Scientist: The target is a HIRAN domain-containing protein from an Acidobacteriota bacterium: MREVVSGTPPWAGKARIELFGNRDVAIVGTSYHQDVLARIAGDALKRREHVAFTALIVPEPENPHDPNAVAVVADGLGPVGYFGRRDAVRYRAMAAELLRRRAVGACEAFLTGGWTDEATIGVRLEIEGPEDTAQQVRAHRA

The starting design is a 93-residue minibinder: ESYPIKILRKKLEKLKGLADELQEEAAGEDDEERRYKRQRLVYAIRFAVRVIRSLIANSDDPDVVLKLARQGFRSLEERMDPDQRRRFLKIVN

Predicted starting complex, target first:
């Protein structure tokens, strides 16, 4: 069997700008990534434990469906969803600053839901609001 | 580095210690909701410490770093019960 060698992920080799805050931002499209999220969770969500991981924030300006799209990637594991369309617009300044610096964001994320085998697992990001998060990116040396 | 940034680094080290104490206290908490909230706070403190250290290392403007740290500390404070807040403020004030 021939292993398919995928191309370099768009976030590989980029600088990481760490971001923090207490405005939990809900991620959409997680239903398509349940295998990855279940791997992160193990049984901890059924025990009502807080499950955190590092998420990468990856602007996708060439996304054919939405030039504002911002992908969310579980570090070391792969994509887990996107900013919702409204939040992608609200966080445009952050995304623009990341793109200018050829960087991705890195933040704390945590799992939600998944209390039962039938409940889907969601993701929320621990970042600030749009203006403060953009300021955190701008605070880094260009 | 400036004297205010040196002070900030010391506060960050003490905050790591507070997070360790709170984690130990969460392990003894029987109420699932309180344990979850405490666990989430512990992760938030540790991550804020890591991010602020990254800002110190990667910014040319110490006044902006100090401003962002104060904003982050206020955000963390919003998640705290009165005992946690008292212990936290002894470190960051």
């Amino acid at each position: 069997m021939r292993e398919v060698v995928s191309g370099t992920p768009p976030w590989a080799g980029k600088a990481r700008i760490e971001l923090f805050g207490n405005r939990d931002v809900a991620i959409v499209g997680t239903s398509y990534h349940q295998d990855v999220l279940a791997r992160i969770a193990g049984d901890a969500l059924k025990r009502r434990e807080h499950v955190a991981f590092t998420a990468l924030i990856v602007p996708e300006p060439e996304n054919p469906h939405d030039p504002n799209a911002v992908a969310v990637v579980a570090d070391g594991l792969g994509p887990v969803g996107y900013f919702g369309r409204r939040d992608a617009v609200r966080y445009r300044a952050m995304a623009a600053e990341l793109l200018r610096r050829r960087a991705v964001g890195a933040c704390e994320a945590f799992l939600t839901g998944g209390w039962t085998d039938e409940a889907t697992i969601g993701v929320r990001l621990e970042i600030e609001g749009p203006e403060d998060t953009a300021q955190q990116v701008r605070a880094h040396r260009a | 580095e400036s004297y205010p940034i040196k002070i900030l680094r010391k506060k960050l080290e003490k905050l790591k210690g507070l997070a360790d104490e709170l984690q130990e206290e969460a392990a003894g908490e029987d109420d699932e909701e309180r344990r979850y909230k405490r666990q989430r706070l512990v992760y938030a403190i540790r991550f804020a410490v890591r991010v602020i250290r990254s800002l110190i290392a990667n910014s040319d403007d110490p006044d902006v770093v100090l401003k962002l740290a104060r904003q982050g500390f206020r955000s963390l404070e919003e998640r705290m019960d009165p005992d946690q807040r008292r212990r936290f403020l002894k470190i960051v004030n």

Where do they meet?

Colleague: The binder's second helix crosses target strands bearing Glu18, Ala52 and Glu108, and loops bearing Phe20 and His50. The following binder loop meets the target's Ala139 to Arg141, and the third helix reaches its Asn22 and Gln135. Every structure and outcome here is computed, with nothing measured in a lab.

Scientist: What would tryptophan in place of the binder's Ala57, with tyrosine in place of Asp60, do to binding strength?

Colleague: Probably weaken it greatly. Both original residues contact the target's Arg141, Ala57 through its backbone and Asp60 by a salt bridge. No reliable pose emerges, so the contacts cannot apportion blame. The starting design remains the template, our best so far.

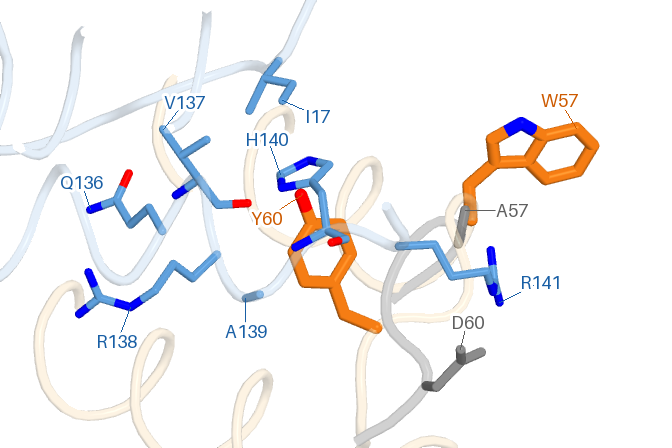
Tryptophan at 57 and tyrosine at 60, overlaid on the earlier pose near target Ala139 to Arg141, with old side chains gray, new ones orange and target residues blue. The close-ups each come from a single predicted structure, whose polar contacts are dashed; some don't hold up in repeat predictions, and the text doesn't count them.

Scientist: What is the expected effect of serine in place of Asp60, with leucine in place of Arg79?

Colleague: Expected to diminish binding. Two salt bridges disappear, from the loop to the target's Arg141 and from the third helix to its Glu126, although leucine still lies against its Asn22. Either loss could matter.

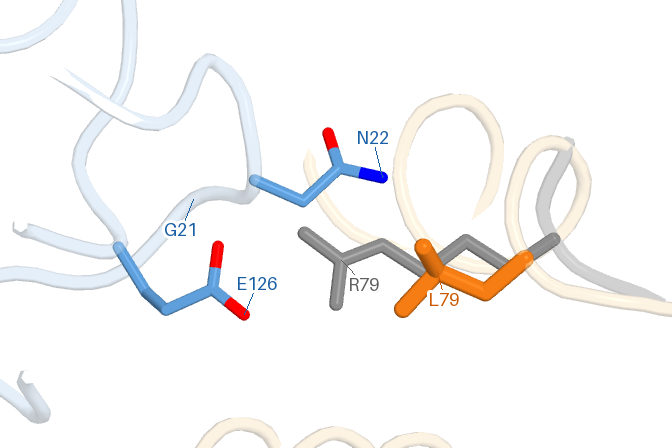
Leucine in place of Arg79, near target Gly21, Asn22 and Glu126.

Scientist: How does phenylalanine in place of Ser59 affect the bound state?

Colleague: It is predicted to be severely destabilised, with no trustworthy pose. This loop serine hydrogen-bonds to the backbone of the target's Ala139. Phenylalanine lacks the hydroxyl and may be too bulky.

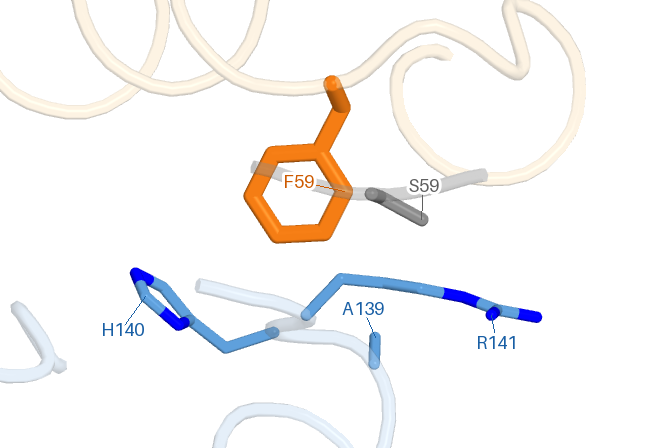
Phenylalanine in place of Ser59, near target Ala139, His140 and Arg141.

Scientist: Could asparagine in place of Arg40, with leucine in place of Arg79, tighten the hold?

Colleague: No, a far looser hold is predicted, and the placement becomes uncertain. Arg40, in the second helix, pairs with the target's Asp24 and Glu126, and Arg79 shares Glu126. Neutral replacements presumably leave that acidic patch unpartnered.

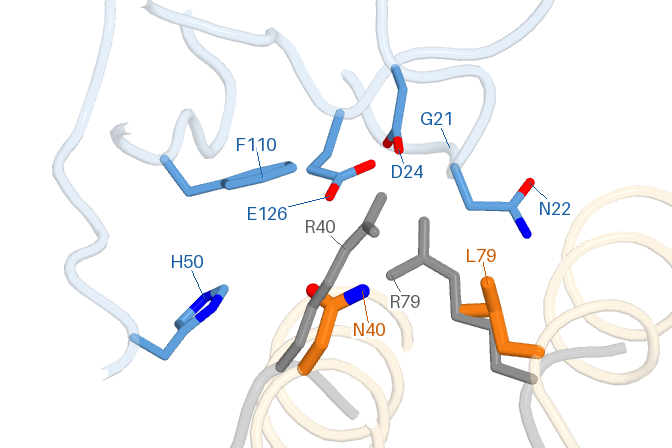
Asparagine at 40 and leucine at 79, near target Asn22, Asp24 and Glu126.

Scientist: What happens to recognition with glutamate in place of Gln39 and methionine in place of Arg40?

Colleague: Predicted recognition suffers badly, again without a dependable pose. Glutamate cannot donate a hydrogen bond to the target's His50 backbone as Gln39 can, and methionine forms no salt bridges. Arg40 looks important, though it never changes alone.

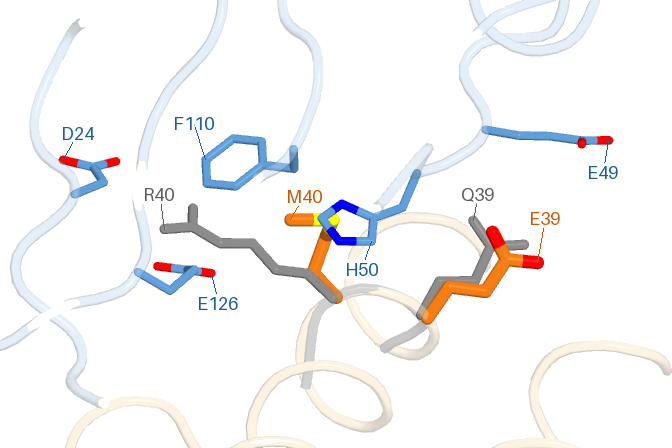
Glutamate at 39 and methionine at 40, overlaid on the earlier pose near target Asp24, His50 and Glu126.

Scientist: What would arginine in place of Ala57 do to binding strength?

Colleague: Probably weaken it. The backbone hydrogen bond to the target's Arg141 survives, so the contacts don't explain this. Repulsion between the arginines is one possibility.

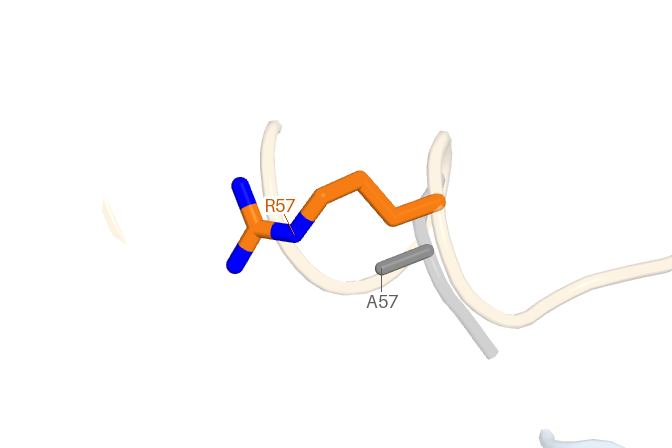
Arginine in place of Ala57, with no target residue near enough to draw.

Scientist: What do you expect from aspartate in place of Glu32, with leucine in place of Val64?

Colleague: Enhanced binding is expected, and this becomes the template. Position 32 rests against the target's Arg48 either way. In the third helix, leucine settles onto the target's Ala139, which valine only grazes. That extra reach may help, but this pair cannot establish it.

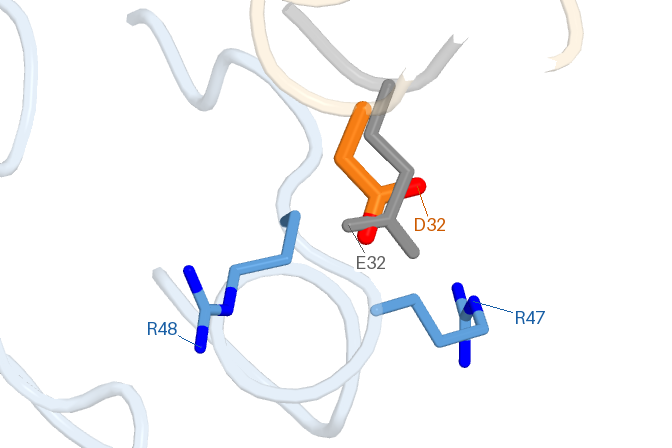
Aspartate in place of Glu32, near target Arg47 and Arg48.

Scientist: How does asparagine in place of Leu64 affect the bound state?

Colleague: The modelled complex is strongly destabilised. Asparagine is similar in size but polar, and hardly meets the target's Ala139. That suggests this spot wants a nonpolar side chain.

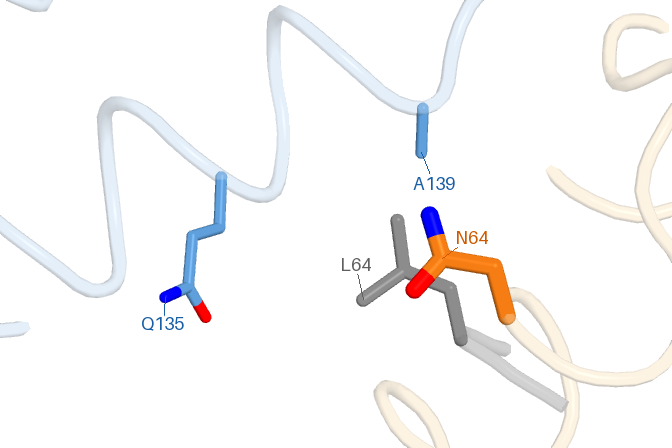
Asparagine in place of Leu64, near target Gln135 and Ala139.

Scientist: Could valine in place of Leu55 give a tighter hold?

Colleague: No, the predicted hold is much looser. Late in the second helix, Leu55 leans on the target's His140, while valine falls almost out of reach. Length seems to matter as well as hydrophobicity.

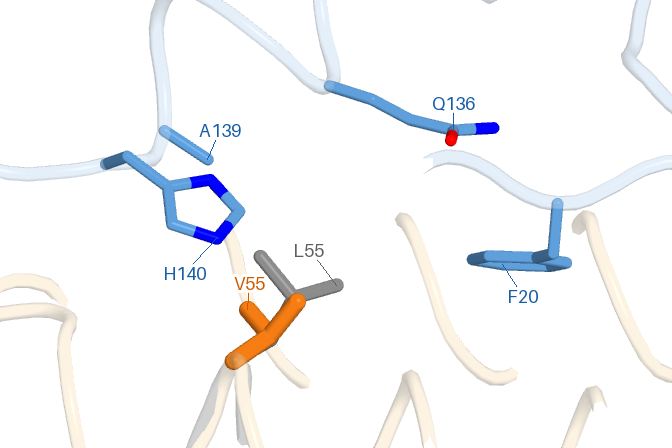
Valine in place of Leu55, near target Phe20, Ala139 and His140.

Scientist: And recognition with serine in place of Asp60, by itself?

Colleague: It suffers greatly in the prediction. Serine gives up the packing and salt bridge with the target's Arg141, and merely brushes its Ala139. This isolates Asp60, whose charge probably anchors the loop.

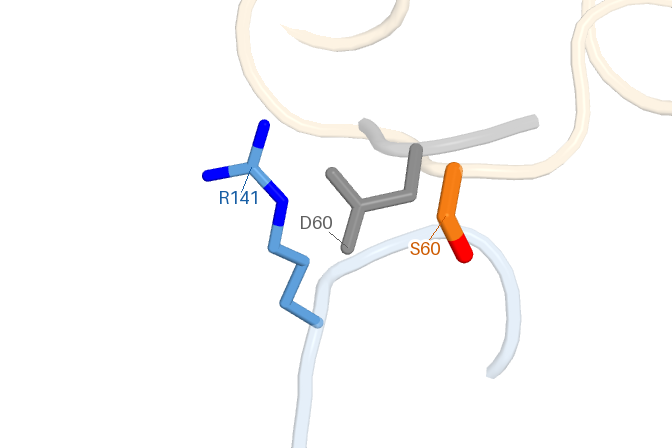
Serine in place of Asp60, near target Arg141.

Scientist: What would asparagine in place of Gln39 do to binding strength?

Colleague: Probably weaken it. Glutamine lies against the target's His50 and hydrogen-bonds to its backbone. Asparagine has the same amide but keeps no lasting contact, apparently because it is one carbon shorter.

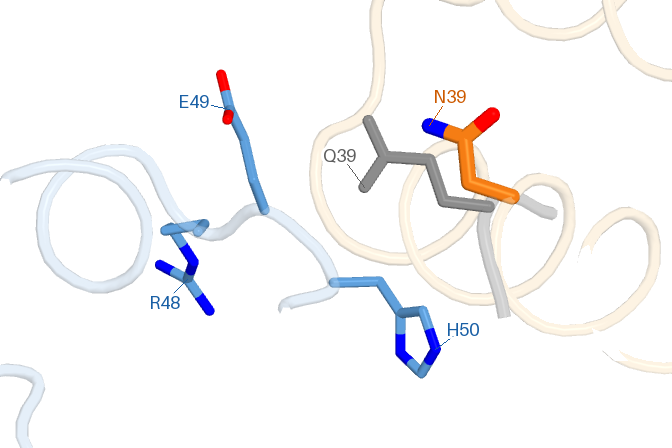
Asparagine in place of Gln39, near target Arg48, Glu49 and His50.

Scientist: What is the expected effect of histidine in place of Tyr43?

Colleague: Expected to enhance binding, so it joins the template. Both rings sit against the target's His50, Ala52 and Glu108, but histidine adds a hydrogen bond to Glu108. Its ring nitrogen seems better placed than tyrosine's hydroxyl.

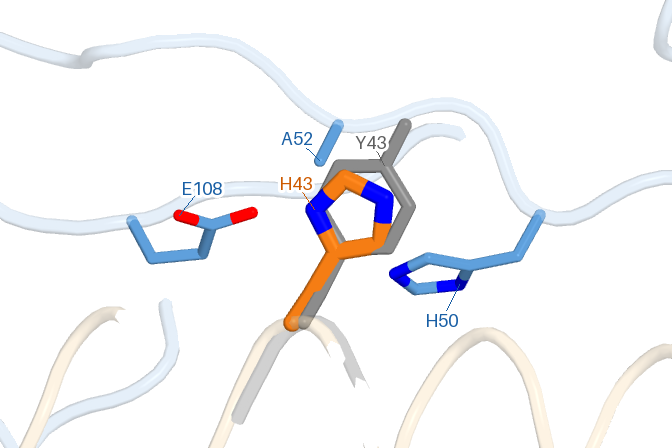
Histidine in place of Tyr43, near target His50, Ala52 and Glu108.

Scientist: How does tryptophan in place of Phe47 affect the bound state?

Colleague: It is predicted to be stabilised, and the substitution is kept. Phenylalanine covers the target's Phe20, Cys107 and Glu108. Tryptophan trades Phe20 for Thr54 and Ala106 and hydrogen-bonds to Glu108. A broader ring with a donor plausibly suits these strands.

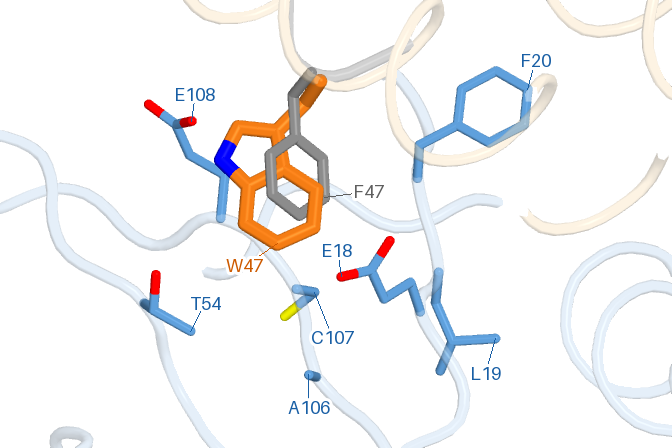
Tryptophan in place of Phe47, near target Phe20, Thr54 and Ala106 to Glu108.

Scientist: Could valine in place of Arg50, with threonine in place of Asn58, tighten the hold?

Colleague: No, the predicted hold stays similar, and the template stands. The salt bridge to the target's Glu18 goes, but the binder's Trp47 and Ser54 pick up that residue, perhaps compensating. Threonine preserves the backbone hydrogen bond to the target's Arg141.

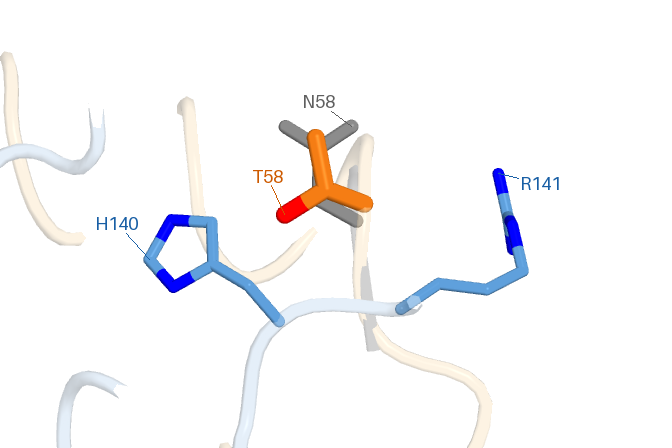
Threonine in place of Asn58, near target His140 and Arg141.

Scientist: What about recognition with phenylalanine in place of Leu68 and arginine in place of Leu76?

Colleague: Predicted recognition is essentially the same, so neither is kept. Phenylalanine meets the target's Gln135 and Gln136, as leucine does. Arginine newly reaches its Phe20, but the third helix loses contacts with the target's Asn22 and Glu128, possibly cancelling any gain.

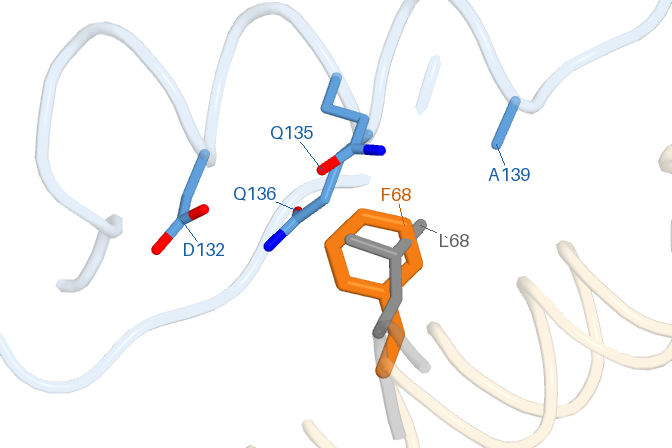
Phenylalanine in place of Leu68, near target Gln135 and Gln136.

Scientist: What would threonine in place of Ala48, with alanine in place of Val51, do to binding strength?

Colleague: Probably strengthen it, and both enter the template. Threonine has less contact with the target's Phe20, and alanine keeps its Glu18 and Phe20 but loses Leu19. Meanwhile the binder's Trp47 gains the target's Glu18, and Leu55 its Ala139. The helix may seat better, though neither substitution can be credited alone.

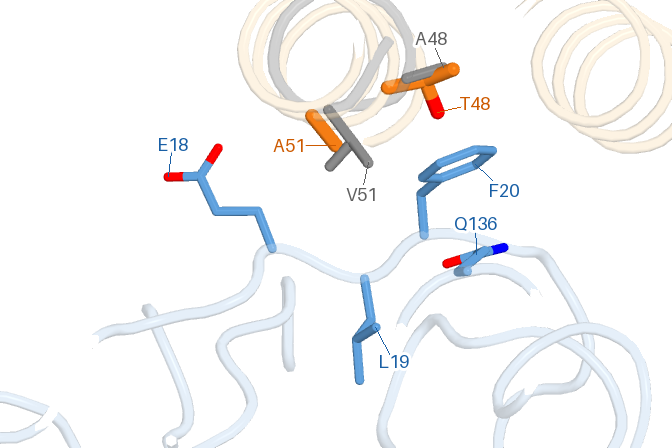
Threonine at 48 and alanine at 51, near target Glu18, Leu19 and Phe20.

Scientist: What do you expect from asparagine in place of Arg35, with histidine in place of Trp47?

Colleague: Sharply diminished binding is expected. Asparagine loses a salt bridge to the target's Glu49 and a hydrogen bond to its Arg47 backbone. Histidine retains only the target's Phe20 and Glu108 from tryptophan's broad footprint. The binder shifts, and its Arg40 lets go of the target's Glu126. Either substitution could be responsible.

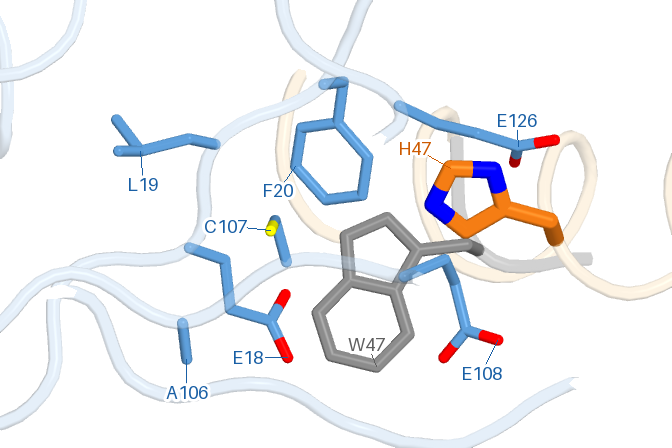
Histidine in place of Trp47, near target Glu18, Phe20 and Glu108.

Scientist: How does glutamate in place of Asp32 affect the bound state?

Colleague: It is essentially unaltered in the prediction, despite a new salt bridge to the target's Arg48, so aspartate stays. This hints that Leu64 drove the earlier paired gain.

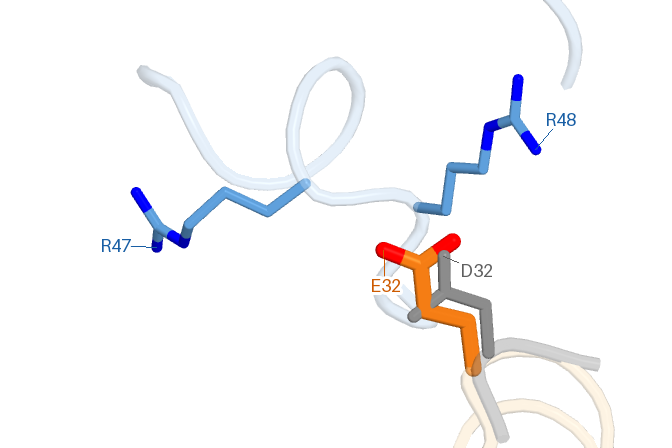
Glutamate in place of Asp32, near target Arg47 and Arg48.

Scientist: Which design comes out best?

Colleague: The one carrying Asp32, His43, Trp47, Thr48, Ala51 and Leu64, predicted to bind far better than the start: ESYPIKILRKKLEKLKGLADELQEEAAGEDDDERRYKRQRLVHAIRWTVRAIRSLIANSDDPDLVLKLARQGFRSLEERMDPDQRRRFLKIVN

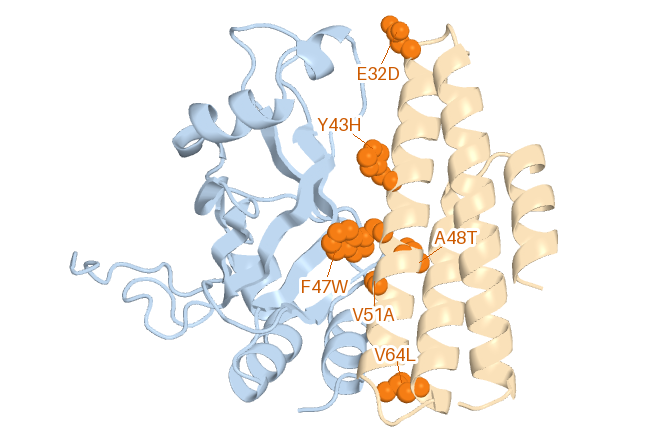
The final complex, with the target pale blue, the binder pale orange and the side chains that differ from the start as orange spheres.

Scientist: So what does this target want from a binder?

Colleague: The predictions favor rings that can donate hydrogen bonds over its strands, namely the binder's His43 and Trp47. They favor leucines at 55 and 64, reaching the target's His140 and Ala139, and a full-length glutamine at 39 for its His50. The binder's loop does best with Ser59 and with Asp60 facing the target's Arg141. Arginines at 35, 40 and 79 opposite the target's acids look worth keeping, as do Thr48 and Ala51, though that evidence comes from paired substitutions. Binder positions 32, 50, 58, 68 and 76 seem more tolerant. The predictions argue against bulk at 57 or 59, a polar residue at 64, shortening 39 or 55, and removing the charge at 60.